The target is a DUF6299 family protein from Streptomyces. Its binding site consists mainly of β-strands and their adjoining loops, with exposed hydrophobic side chains among charged and polar ones.

Target sequence: MSAAPTGTVSTDGTVTVFGAYRCSPSSGPGPVFVASSVRVGEVRHGIGGTPATCDGVEHTWVNQDKLVLGAPVAPGPAEVEATLVHLDTGSGLPMPSIIATNRHEIELRPAKG

Starting sequence of the 76-residue minibinder: MKIKTLEDVKIFAQLLKLKYPNAELIRLAYEKGGKKYVAVFVFLRNEKTGEDRLIEPFRFEFEDGKVVKIERKIYN

Structure prediction before any mutation:
Amino acid sequence: MSAAPTGTVSTDGTVTVFGAYRCSPSSGPGPVFVASSVRVGEVRHGIGGTPATCDGVEHTWVNQDKLVLGAPVAPGPAEVEATLVHLDTGSGLPMPSIIATNRHEIELRPAKG
Amino acid sequence: MKIKTLEDVKIFAQLLKLKYPNAELIRLAYEKGGKKYVAVFVFLRNEKTGEDRLIEPFRFEFEDGKVVKIERKIYN
């Protein structure tokens, strides 16, 4: 899986990152997600995940989230970590399993630029 | 803190990040049985091996855009 070399940050703190992934159908029940985080300086911010399609075909992912705590994230260099996560949602609370993780250096740019 | 909205869940997740600064935090929205959930997972990563250990799982159940139930599983 991969992340694009750029992403965006808006003035209200909304960060958007995207990329591509490929995964095979899992042997277990439950959905797969592309989760991501962005590190700026020493601080890593979690960005919510989106459903993945695991059919052996390459797909795109886009994750967007408003970062609500800490100093506002400024445009500039950052590191995106993208993670494929399987959730076993069988009985009870979900059990996550990390399938793959990749890290990429990116540039965050102003959203209206 | 009181957790009533998605924004509150996001704040809670970022506060967990302050408690575990080296941990990976994963927040996922999903649906099951016609109900909407947001799950928050905190993983500690072993820097030498890259292995992740789940330490704090939470599930927030939403109804009409508001949190109506909070579940926490303690893995022993």

The binder meets this site with its first helix and four strands. All structures here are predicted, and each outcome comes from scoring those models, not from a measurement. Every variant is made from, and compared with, the best design so far, called the current lead.

## Variant 1: R59→E

The mutation R59→E, in the binder's third strand, scores about level with the starting design. Both arginine and glutamate rest against target L93, which suggests that this contact does not depend on charge. Binder Y30 and K32 lose contact with target T89 at no evident net cost. The starting design remains the current lead.

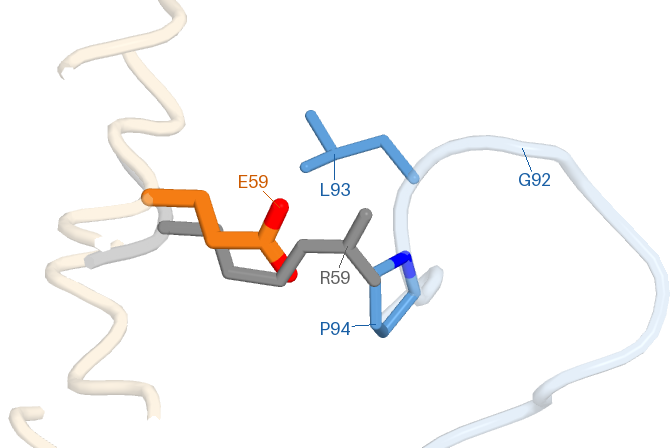
R59→E near target G92, L93 and P94, with the old side chain in gray, the new one in orange and target residues in blue. These views use one predicted model apiece and draw its polar contacts as dashes; the text goes by what most predictions agree on, which may be fewer bonds.

## Variant 2: R59→L

A hydrophobic replacement at the same position, R59→L, is computed to be neutral. Leucine lies against target P94 instead of L93, while binder Y75 gains a contact with L93 and binder E71 loses one. These exchanges may simply cancel, and R59 stays.

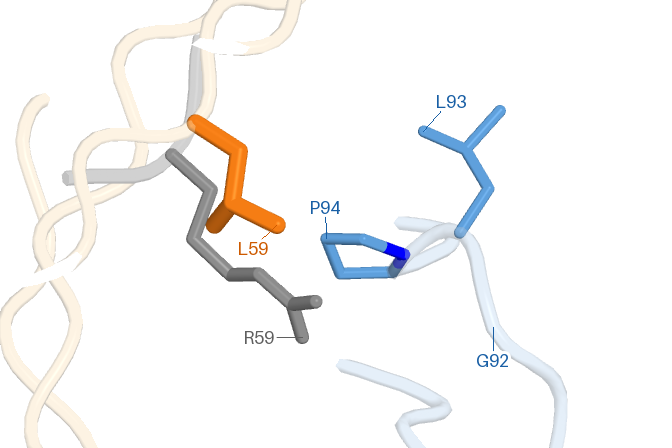
R59→L beside target G92, L93 and P94.

## Variant 3: A29→G

In the first strand, A29→G leaves the modelled interaction essentially unchanged. Both residues only graze target F33, so the alanine methyl group appears to add little to the interface. The mutation is not kept.

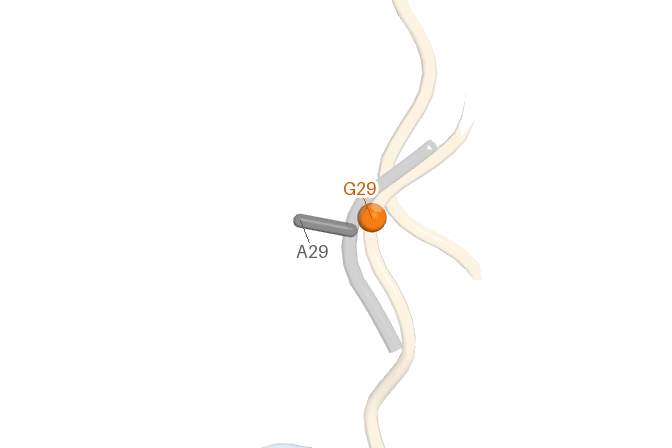
A29→G, with no target residue near enough to be drawn.

## Variant 4: K17→Q

The helix mutation K17→Q is computed to be favorable, and this variant becomes the current lead. Lysine hardly reaches target R44, whereas glutamine sits against R44 and H45 and hydrogen-bonds to the backbone of R44 and G46. A neutral amide can both donate and accept hydrogen bonds, and probably suits the neighborhood of an arginine better than another positive charge does.

Binder Q14 also gains contact with target L67 and hydrogen bonds to the backbone of K66 and V68. Some interactions are lost, including the salt bridge from binder K10 to target D65.

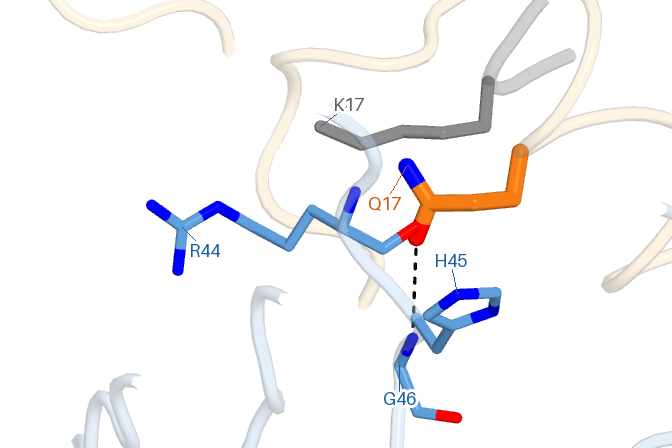
K17→Q alongside target R44, H45 and G46.

## Variant 5: L28→I

L28→I, in the first strand, is expected to hurt, so leucine stays. Either isomer contacts target F33, but binder Q17 loses its hydrogen bonds to the target backbone and its contact with H45. Isoleucine branches closer to the main chain and may shift how the binder sits, at a cost that the restored salt bridge from binder K10 to target D65 does not repay.

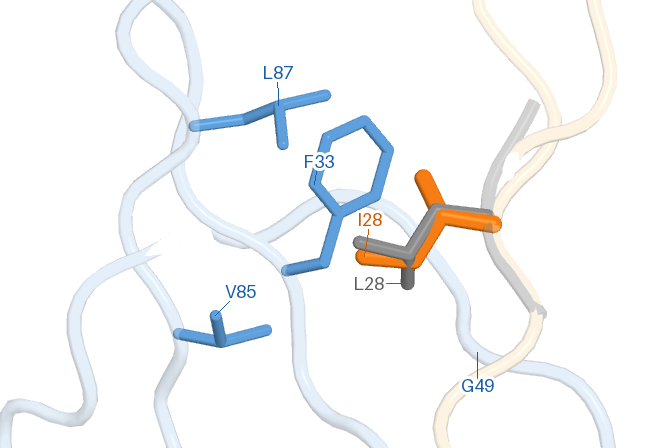
L28→I among target F33, G49, V85 and L87.

## Variant 6: E47→V

The loop mutation E47→V makes no appreciable difference in silico and is set aside. Glutamate forms a salt bridge with target R103, while valine has no lasting target contact. Exposed ion pairs often contribute little because water solvates the separate charges well, which may be the case here.

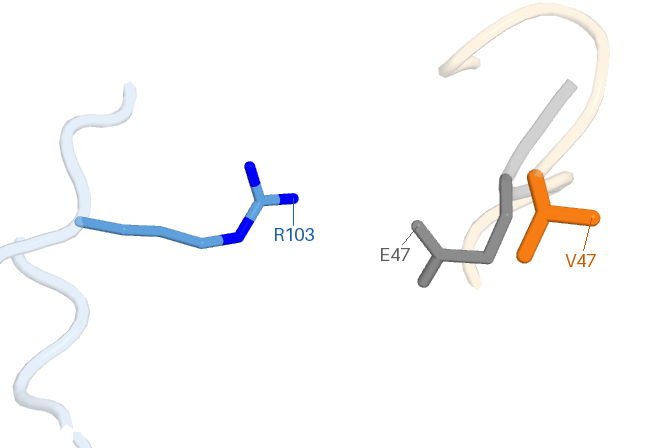
E47→V near target R103.

## Variant 7: A39→S

With A39→S in the second strand, the variant scores on a par with the current lead. Alanine only brushes target P94, and serine finds no consistent partner, suggesting a peripheral position. Contacts elsewhere are both gained and lost, and alanine is retained.

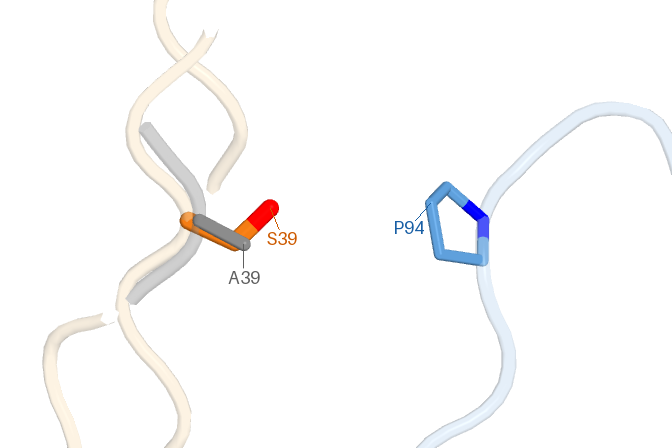
A39→S near target P94.

## Variant 8: P57→M

The modelled interaction gets much stronger with P57→M, in the third strand. Proline makes no sustained contact with the target, but methionine reaches L93 and P94 in a target loop. Its long, flexible, nonpolar side chain probably covers hydrophobic surface that proline leaves open. Removing proline may also suit the strand's backbone, though this variant cannot separate the two effects. The current lead now carries Q17 and M57.

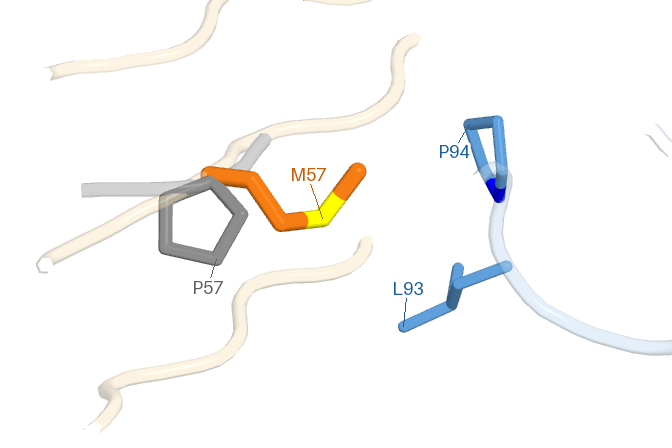
P57→M beside target L93 and P94.

## Variant 9: I26→V

Shortening a first-strand side chain with I26→V is computed to have little effect. Valine preserves the contact with target A35, so the extra carbon of isoleucine seems dispensable. The current lead is unchanged.

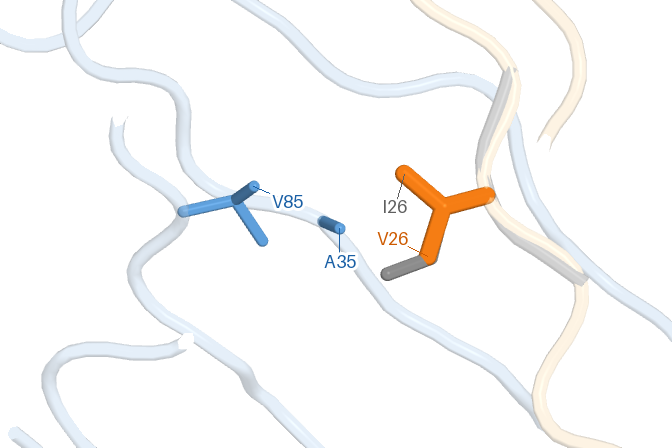
I26→V with target A35 and V85.

## Variant 10: L25→F

L25→F, also in the first strand, scores far below the current lead and is dropped. Both side chains have only marginal contact with target G46, so direct contacts do not explain the loss. However, binder Q17 loses its interactions with target H45 and G46, and binder M57 separates from target P94. The bulkier ring may disturb the binder's own packing and displace these residues.

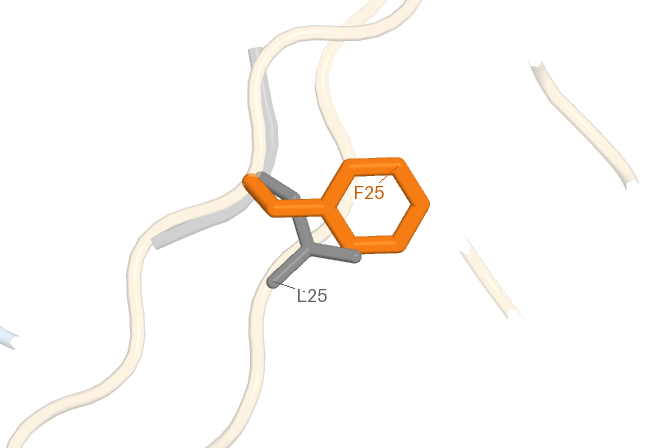
L25→F, with no target residue close enough to appear.

## Variant 11: F41→V

The second-strand mutation F41→V is computed to be strongly unfavorable. Phenylalanine spans target L87, P94 and P96, whereas valine reaches only P96. Aromatic rings fit well against proline and leucine, and the smaller residue probably leaves this patch underfilled. New contacts from binder L54 and Y75 to target M95 do not compensate, so F41 stays.

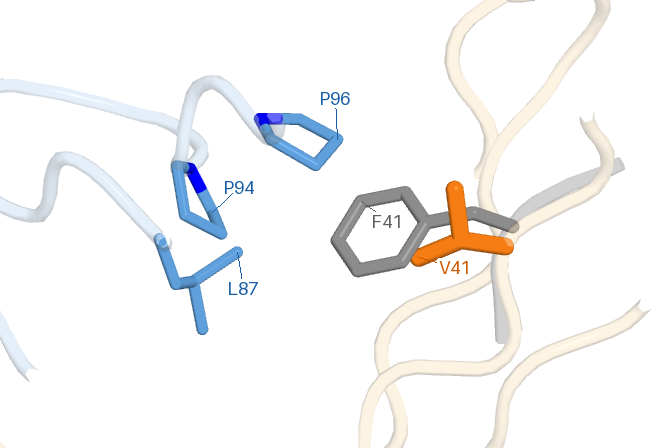
F41→V facing target L87, P94 and P96.

## Variant 12: Y30→L

Y30→L, in the first strand, underperforms by a wide margin in silico and is not kept. Tyrosine lies against target L87, T89 and P94. Leucine keeps L87 and picks up F33 but misses both loop residues, suggesting that the ring's reach matters. Binder Q14 also loses its hydrogen bonds to the target backbone at K66 and V68.

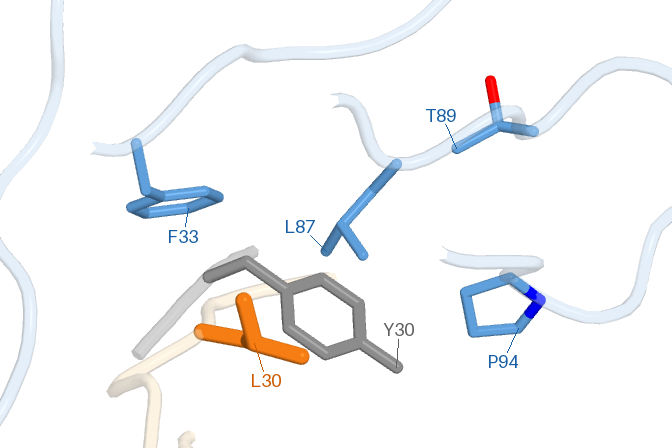
Y30→L among target F33, L87, T89 and P94.

## Variant 13: Y30→V

The smaller replacement Y30→V weakens the modelled interaction, and tyrosine again stays. Valine merely skims target F33 and L87 and, like leucine, misses T89 and P94. Both results point to a role for tyrosine in reaching the loop, although the local contacts do not explain why valine costs less than leucine.

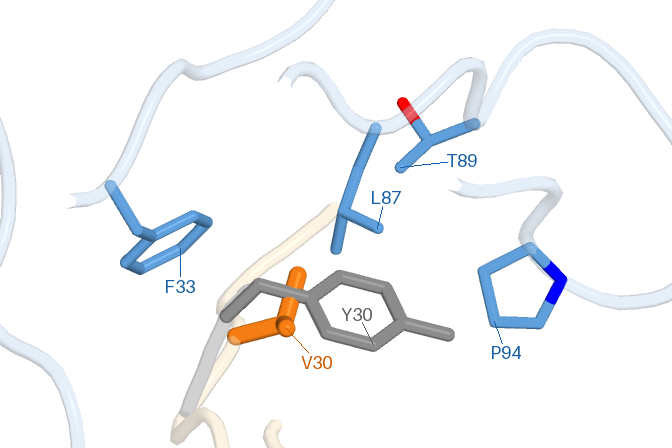
Y30→V with target F33, L87, T89 and P94.

## Variant 14: L25→R

Introducing a charge with L25→R is expected to hurt greatly, so the mutation is rejected. Arginine, like leucine, scarcely meets target G46. Elsewhere, binder M57 loses target P94, and binder R59 loses a hydrogen bond to the backbone of target G92. Since phenylalanine also fares badly, leucine plausibly has a structural role that neither larger residue can fill.

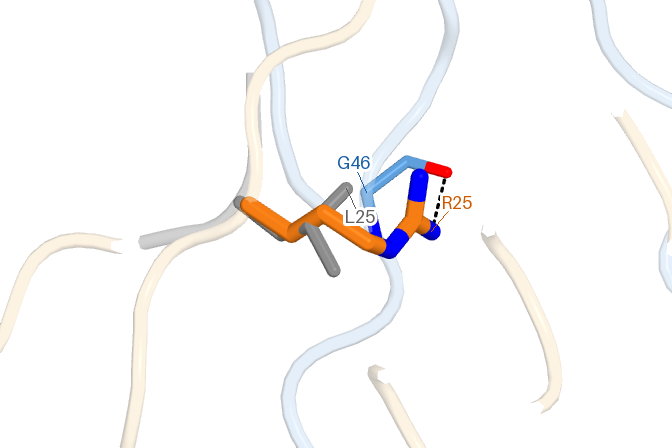
L25→R near target G46.

## Variant 15: A23→E

A23→E, in a binder loop, scores about the same as the current lead and is not carried forward. Glutamate could in principle pair with target R44, but it stays at the fringe of that residue, as alanine does. A nearby opposite charge does not guarantee a salt bridge.

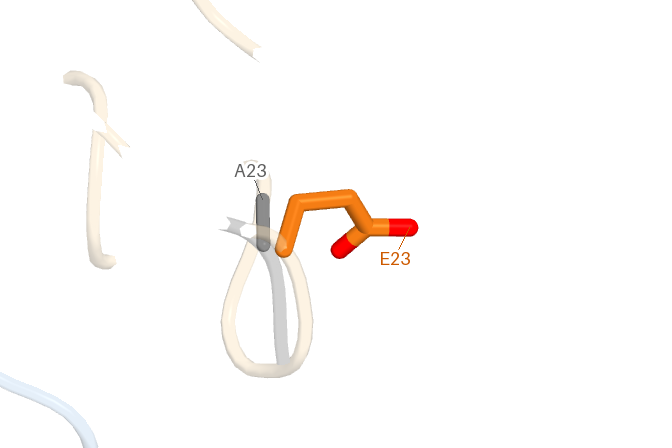
A23→E, with no target residue within drawing range.

## Variant 16: R45→L

In the second strand, R45→L is expected neither to help nor to hurt. Arginine forms a salt bridge with target E81 but also sits near the positive charge of target R103. Leucine removes both the attraction and the repulsion, which may offset each other. R45 is retained.

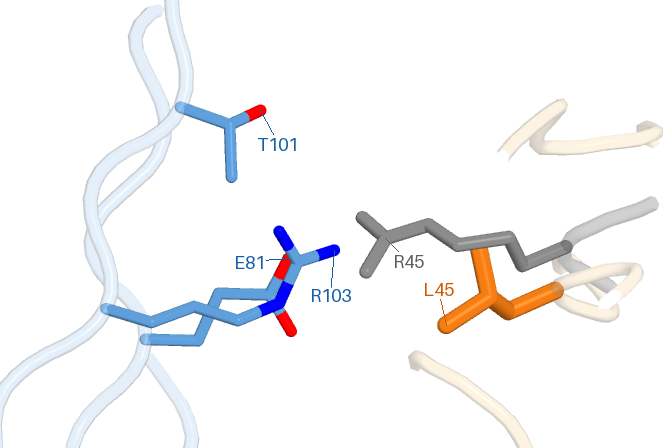
R45→L near target E81, T101 and R103.

## Variant 17: D52→Y

The third-strand variant D52→Y outperforms the current lead in silico and takes its place. Aspartate contacts only target I98. Tyrosine keeps that contact, extends across target E81 and T101, and hydrogen-bonds to both. A nonpolar ring tipped with a hydroxyl seems well matched to this mixed surface, and removing a negative charge near E81 may also help. The gain comes even though binder R45 loses its salt bridge to target E81.

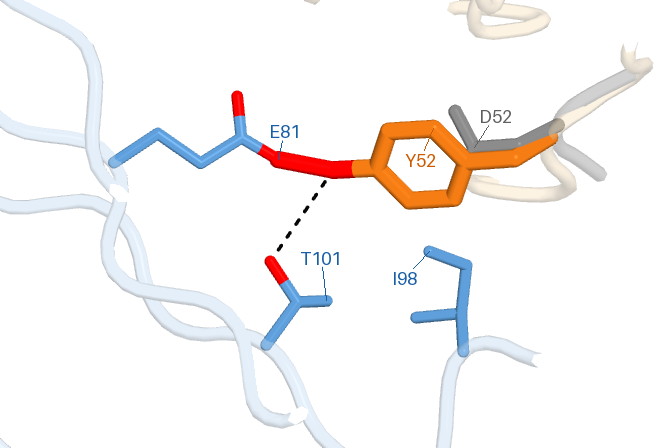
D52→Y beside target E81, I98 and T101.

## Variant 18: E47→D

The conservative loop mutation E47→D is computed to be neutral and is not adopted. The shorter aspartate keeps the salt bridge to target R103. Together with the valine variant, this suggests a tolerant position at which the ion pair is optional.

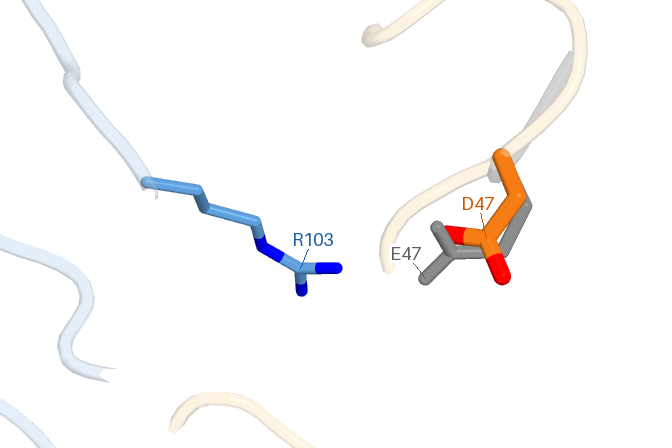
E47→D next to target R103.

## The resulting design and its interface

The best design of the series carries K17→Q, P57→M and D52→Y. It scores far above the starting design, and its interface is predicted with confidence.

Final sequence: MKIKTLEDVKIFAQLLQLKYPNAELIRLAYEKGGKKYVAVFVFLRNEKTGEYRLIEMFRFEFEDGKVVKIERKIYN

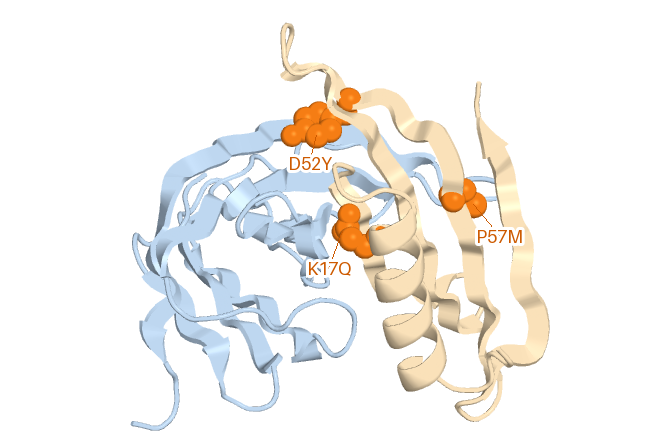
The whole final complex, with the target in pale blue, the binder in pale orange and the side chains changed by K17→Q, P57→M and D52→Y as orange spheres.

The predictions favor broad hydrophobic coverage of target L87, L93, P94 and P96, supplied by aromatic rings at binder positions 30 and 41 and a long nonpolar side chain at 57. Leucine at binder position 28 extends this coverage to target F33. Around that patch, the models favor neutral hydrogen-bonding groups: binder Q17 for the target backbone near G46, and binder Y52 for target E81 and T101. Binder Q14 and R27 also hydrogen-bond to the target backbone, although no variant tests them.

The predictions argue against small aliphatic replacements at binder positions 30 and 41, isoleucine at 28, and phenylalanine or arginine at 25, even though position 25 makes little direct contact. The charge changes tried at binder positions 23, 45, 47 and 59 make little computed difference, so side-chain fit and well-placed hydrogen bonds appear to matter more here than those surface charges.